Mutating a minibinder against a dinitrogenase cofactor biosynthesis protein

The target is a dinitrogenase iron-molybdenum cofactor biosynthesis domain-containing protein from Pseudomonadota.

Target sequence: MKIAVASQNRKEITGHTGMCRKFWIYSIENDAIARKDMLSLTKDQSFHETSPLEPSPLDDVQVLIAGGMGTGLARRLQQKNIQALITKEMGPDQAVEDFLSGKLKTEALEPHEHGNEHHHRD

Starting binder, the first working design: NLAQFLRQFRFRINTFFMQFRRMIKQYRAQGGRGGRREFRRELREFMRRQRQQFRQLFMLFLQ

A model of the two together, with the target as the first chain:
Amino acid sequence: MKIAVASQNRKEITGHTGMCRKFWIYSIENDAIARKDMLSLTKDQSFHETSPLEPSPLDDVQVLIAGGMGTGLARRLQQKNIQALITKEMGPDQAVEDFLSGKLKTEALEPHEHGNEHHHRD
Amino acid sequence: NLAQFLRQFRFRINTFFMQFRRMIKQYRAQGGRGGRREFRRELREFMRRQRQQFRQLFMLFLQ
């Protein structure tokens, strides 16, 4: 099992996944972290710059953890068999350990920009 | 599509059982006495998080 964590600054989990180009890749063996590698995407490979049908270096992972993601990107990942998890946890290592222990708190996905608010008033 | 949803659903279930086994193993390793109330609280929180993750999966499928 491989888990990707969006981390543009390589230290903290990134809150906006579509523009992120740096991902920690955790390889899980025997229910534990066996290896941690940095995956660097080119600008043209970011989710913002690619279509849903294009191959990605991230296609090998089963889980992607980020600080924020819209429902459109989450659906795109689901179509590639990648589970999207949104967390307020700031540490990549801690988020993966919490996930493996079943303790990772997750947040709701961000609505599409046209969610419930098409107008200025509610 | 349905086939992709069922694969992700199966993965979620397998992950749930892995996490649950680790939780049970930790409880047993600690002897269990005096910790039963705390384990039940942790189990409730674990189950709450699992329901949220399954709900998220279903919401994406139904949209």

Every structure and change in binding described here is a computed prediction, not a measurement.

The first mutant is Q4Y/T15W, and prediction places it below the working design. On the binder's first helix, Q4 hydrogen bonds to the backbone of target Q79, and T15 rests against target F99. The mutant has no reliable bound arrangement, perhaps because these sites cannot accommodate large aromatic rings.

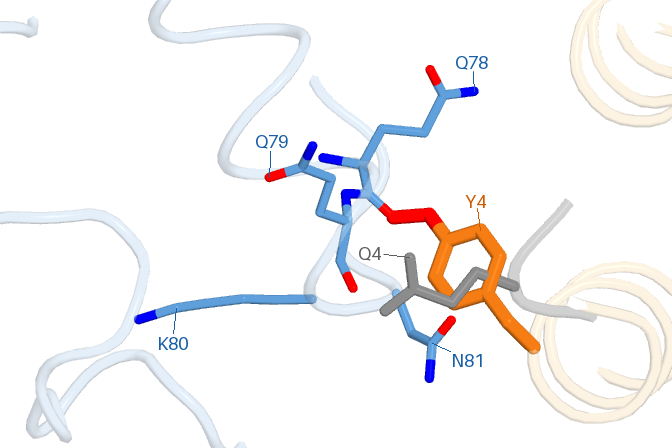
Q4Y near target Q79 and N81, with the old side chain gray, the new one orange and target residues blue. Dashes in these pictures mark polar contacts in a single prediction; some don't hold up in repeat predictions, and the text doesn't count them.

I expect F11L/R49M to leave binding about unchanged, so the working design stays. Binder F11 lies against target M1, Q62 and V63, whereas the smaller leucine reaches only Q62. On the second helix, methionine largely gives up R49's contact with target K103. New packing of binder R7 against target N81 and binder R21 against target D31 may compensate.

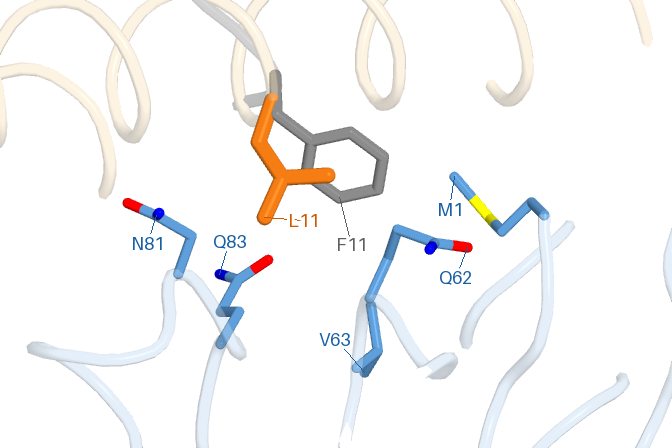
F11L beside target M1, Q62 and V63.

With M18R/L57K, the binder is predicted to bind about as strongly as the working design, and neither mutation is kept. Arginine at binder position 18 forms a salt bridge with target D31 but leaves target L100. Binder K57 newly meets target Q78, while binder R22 loses its hydrogen bond to target L100. Gains and losses plausibly cancel.

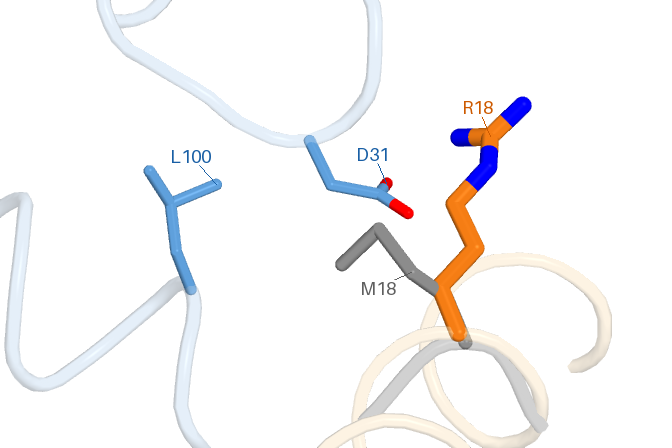
M18R beside target D31 and L100.

Prediction ranks Q19E/L60H below the working design. Binder Q19 hydrogen bonds to the backbone of target F99, while binder L60 only grazes target Q78. Glutamate cannot donate a hydrogen bond as glutamine does, which may matter, but the mutant's placement is too uncertain to tell.

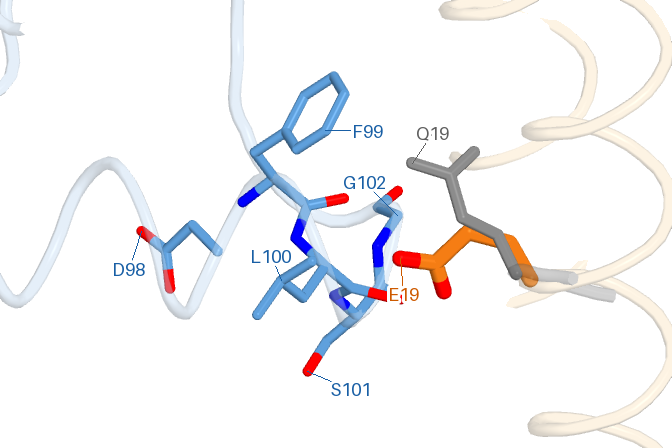
Q19E, laid onto the working design's pose, near target F99 and G102.

I expect M18R/F46V/L60V to weaken binding. Binder F46 normally covers target G102, and the mutant finds no convincing position on the target. Valine is short and less suited to helices, so the two valines could cost the second helix both reach and stability.

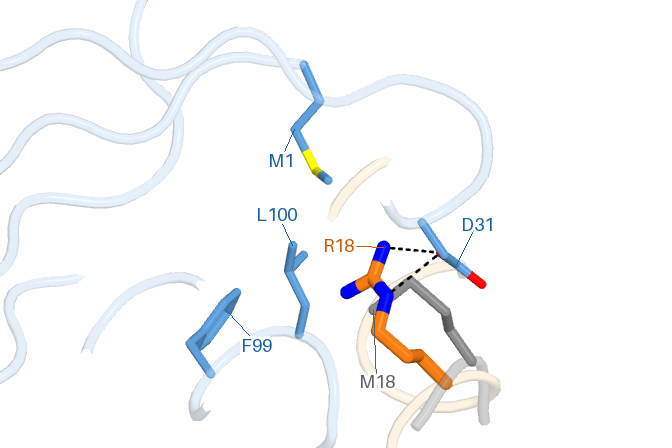
M18R among target M1, D31, F99 and L100.

Next is R22E/Q53Y/Q56Y, predicted to bind more weakly than the working design. Binder R22 hydrogen bonds to the backbones of target D31 and L100, whereas binder Q53 and Q56 make little contact at this stage. The mutant's contacts are unresolved, but placing an acid near the target's acidic D31 is a plausible problem.

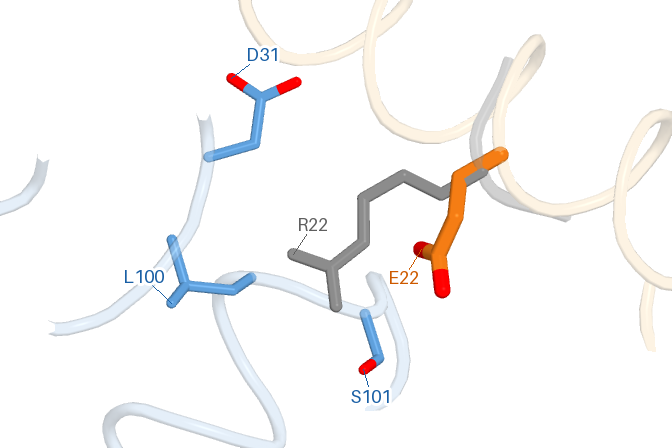
R22E, laid onto the working design's pose, near target D31, L100 and S101.

For M18R/L60D, the computed ranking falls below the working design, with no dependable bound structure. M18R was tolerated alongside L57K, so suspicion leans toward L60D, which trades a helix-friendly hydrophobic residue for a short acid. The comparison does not isolate it, however.

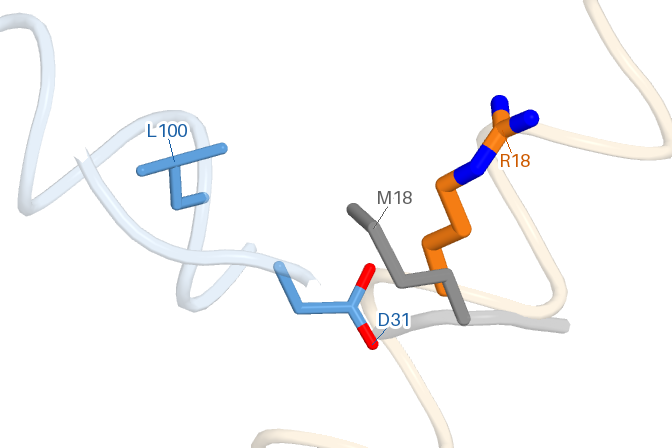
M18R with target D31 and L100.

My prediction is that F11D/Q19S/F46E weakens binding. Acids replace the binder rings that cover target M1, V63 and G102, and serine may be too short to reach the backbone of target F99. Burying charge against nonpolar surface is generally costly, though this mutant yields no trustworthy contacts to inspect.

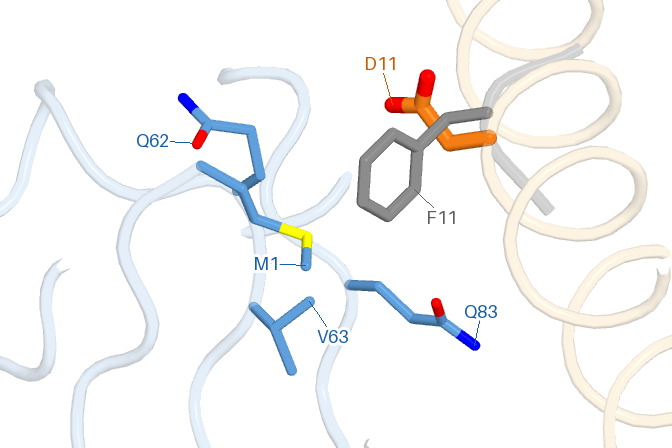
F11D beside target M1, Q62, V63 and Q83.

With Q4S/L57Q, the binder is predicted to bind more strongly, and it becomes the working design. Binder position 4 switches its hydrogen bond from the backbone of target Q79 to target N81. Binder position 57, previously without a steady partner, now packs against target Q78 and bonds to it through the binder backbone. Binder Q26 also reaches target K103, and binder Q53 engages target Q83 and L85, suggesting that both helices settle more closely.

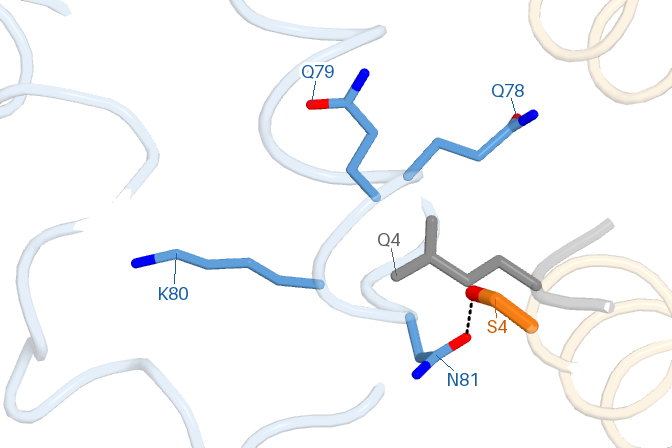
Q4S near target Q78, Q79 and N81.

Prediction places R7Q/Q8V/K25R above the working design, and all three mutations are carried forward. Where binder R7 only brushed target N81, Q7 packs and hydrogen bonds there, as two amides readily can. Binder V8 keeps contact with target N81 but gives up a bond to target Q78, and binder S4 gains packing against target Q79. Binder position 25 has no steady contact either way, so the gain probably arises near the start of the helix.

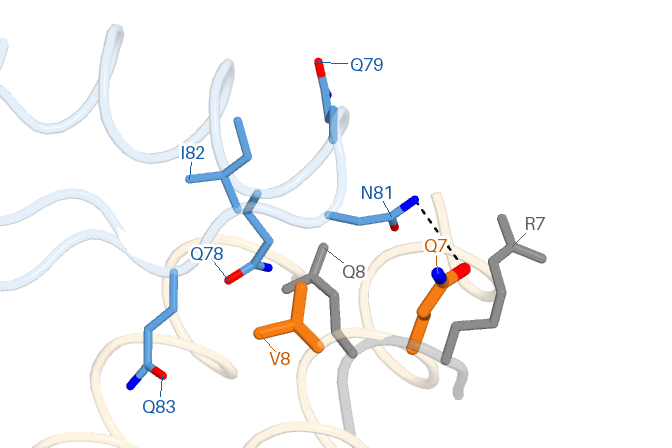
Q8V and R7Q near target Q78, Q79, N81 and Q83.

I expect Q53S/L60S to weaken binding. Binder L60 by now nestles among target T71, A74, R75, Q78 and L109, while binder Q53 bonds to target Q83 and lies against target L85. The serines lose nearly all of this, apparently being too short to span the gap. Binder S4 and Q7 lose contacts too.

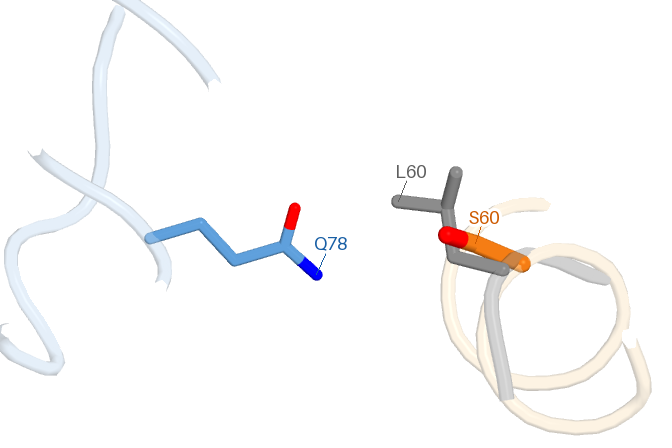
L60S near target Q78, with the old binder laid onto the new pose.

The S4Q/Q7R/Q26R mutant is predicted to bind more weakly than the working design. Restoring the original residues at binder positions 4 and 7 removes their hydrogen bonds to target Q79 and N81. At binder position 26, a hydrogen bond to target K103 gives way to neighbouring positive charges, which probably repel.

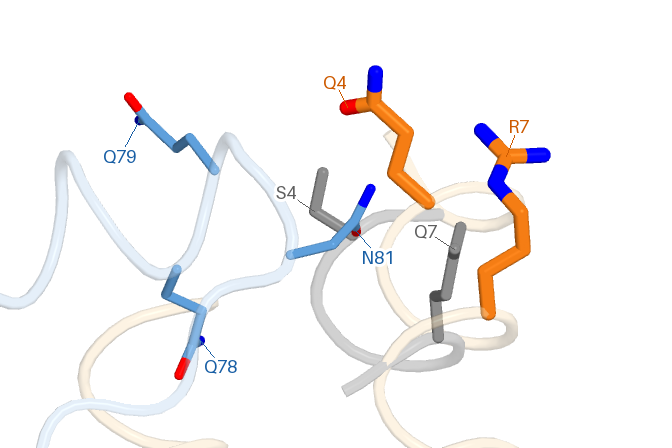
S4Q and Q7R near target Q78, Q79 and N81.

The computed ranking puts R12M/F46L far above the working design, which it replaces. Both binder positions keep their partners, 12 against target Q83 and 46 against target G102. Elsewhere, binder V8 gains packing against target Q83, binder R22 adds hydrogen bonds to target S101 and the L100 backbone, and binder L60 leaves target Q78. These modest shifts do not readily explain so large a change.

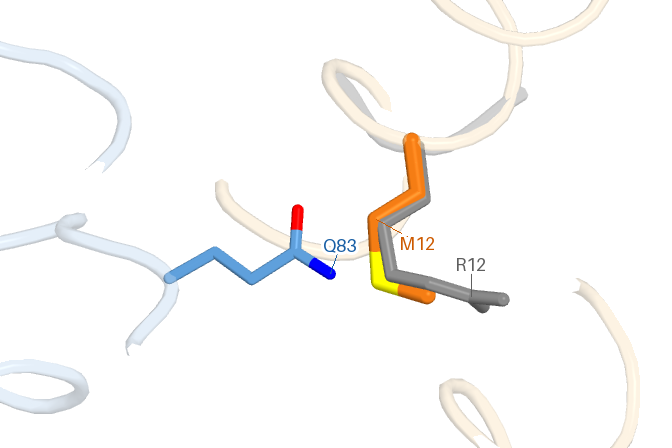
R12M beside target Q83.

My prediction is that S4N/L46F leaves binding about the same, so it is not adopted. Asparagine, also small and polar, keeps serine's contacts with target Q79 and N81, and phenylalanine still covers target G102. Binder R22 loses its newly gained hydrogen bonds at no evident cost. This hints that M12 mattered more than L46 in the previous mutant, although S4N clouds the comparison.

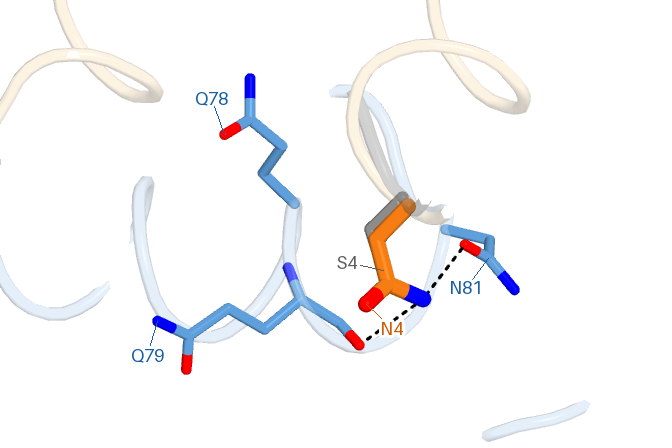
S4N near target Q78, Q79 and N81.

With Q19E/R22K/Q53M, predicted binding is far weaker than the working design's, and no bound arrangement is credible. Binder R22 normally links target D31, E97, L100 and S101. Lysine keeps the charge but lacks arginine's broad, flat array of donors. The other mutations remove binder amides that bond to target F99, Q83 and T106, so lost hydrogen bonding is a reasonable shared explanation.

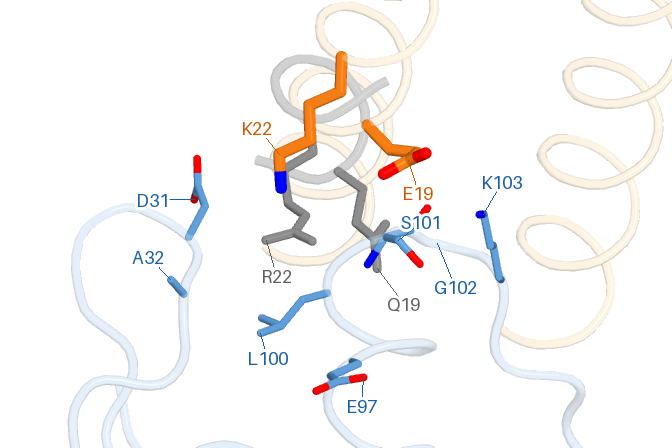
R22K and Q19E near target D31, E97, L100, S101 and G102.

Prediction places Q7R/F11L level with the working design, which is retained. Either residue at binder position 7 packs against target N81. Leucine at binder position 11 again keeps target Q62 while losing target M1 and V63, suggesting that the ring's extra reach is dispensable.

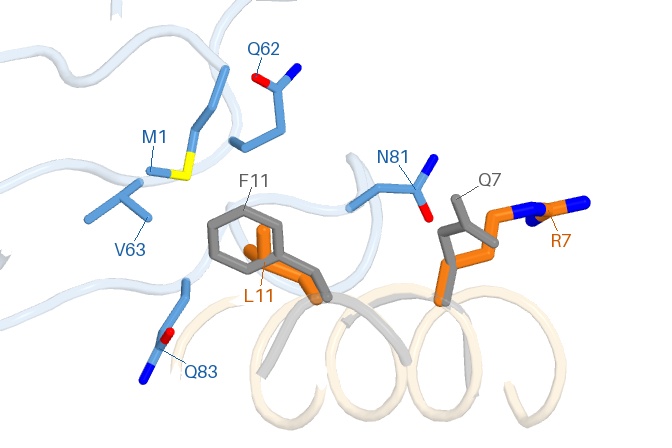
F11L and Q7R near target M1, Q62, V63 and N81.

I expect Q7A/E42K/R49P to weaken binding. Alanine still touches target N81, but reversing the charge of binder E42 removes its salt bridge with target K103. Proline loses binder R49's packing against that lysine and its bond to the backbone of target G102. It may also distort the second helix.

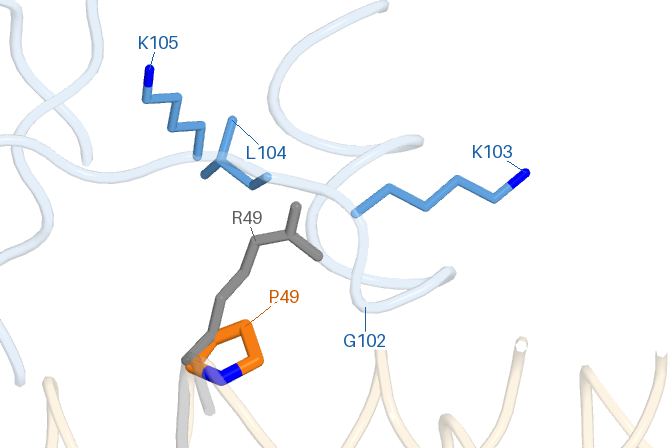
R49P beside target G102, K103, L104 and K105.

The S4L/F61L mutant is predicted to bind more weakly than the working design. Leucine at binder position 4 still touches target Q79, but the hydrogen bonds to target Q79 and N81 disappear. Binder position 61 trades a backbone hydrogen bond to target Q78 for simple packing. Nonpolar contact seems a poor substitute on this amide-rich patch.

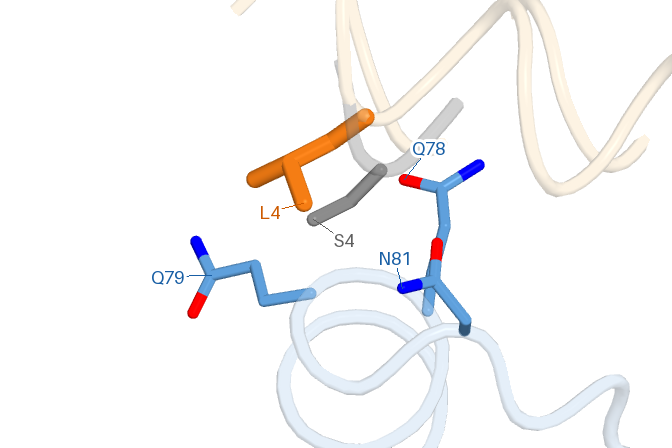
S4L near target Q78, Q79 and N81.

For R22G/L60P, prediction gives a place far below the working design. Glycine erases the arginine's network around target D31, E97, L100 and S101, and proline abandons the patch around target A74 and L109. Both residues also tend to destabilize helices, so lost contacts and a disturbed fold may each contribute.

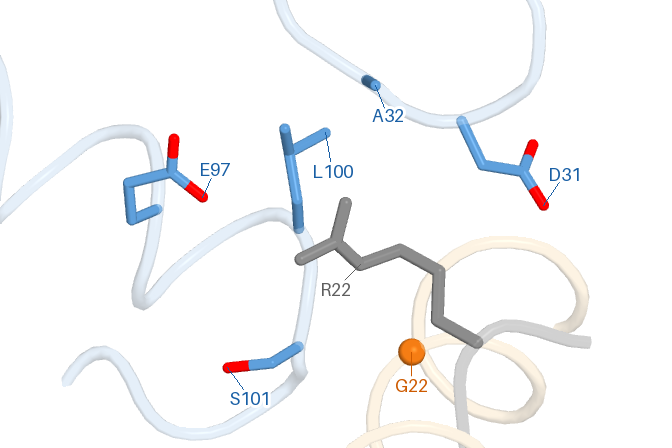
R22G near target D31, E97, L100 and S101.

The best design overall carries Q4S/R7Q/Q8V/R12M/K25R/F46L/L57Q. It is predicted to bind far better than the start, and its interface is modelled with confidence.

Final sequence: NLASFLQVFRFMINTFFMQFRRMIRQYRAQGGRGGRREFRRELRELMRRQRQQFRQQFMLFLQ

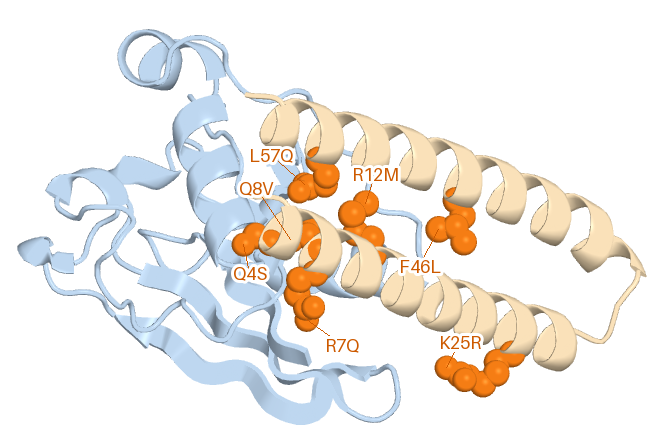
The final complex, with the target pale blue, the binder pale orange and side chains that differ from the start as orange spheres.

On the binder's first helix, the predictions favor a small polar residue at position 4, serine or asparagine, to hydrogen bond with target Q79 and N81. They favor binder V8 and M12 against target Q83, and accept glutamine or arginine at 7 and phenylalanine or leucine at 11. Farther along, they favor binder Q19 and R22, whose side chains bond to the exposed backbone of target F99, L100 and D31.

On the second helix, they favor binder E42 and R49 around target K103, leucine or phenylalanine at 46 over target G102, and glutamines at 53 and 57 by target Q83 and Q78. Binder L60 supplies hydrophobic bulk against target A74 and L109.

Every mutant that replaces binder Q19, R22, Q53 or L60 ranks lower. The predictions also discourage bulky residues at 4, acids at the hydrophobic positions, added positive charge at 26 or 42, and proline or glycine within the helices. Because the mutations always come in groups, each of these single-position preferences remains an inference.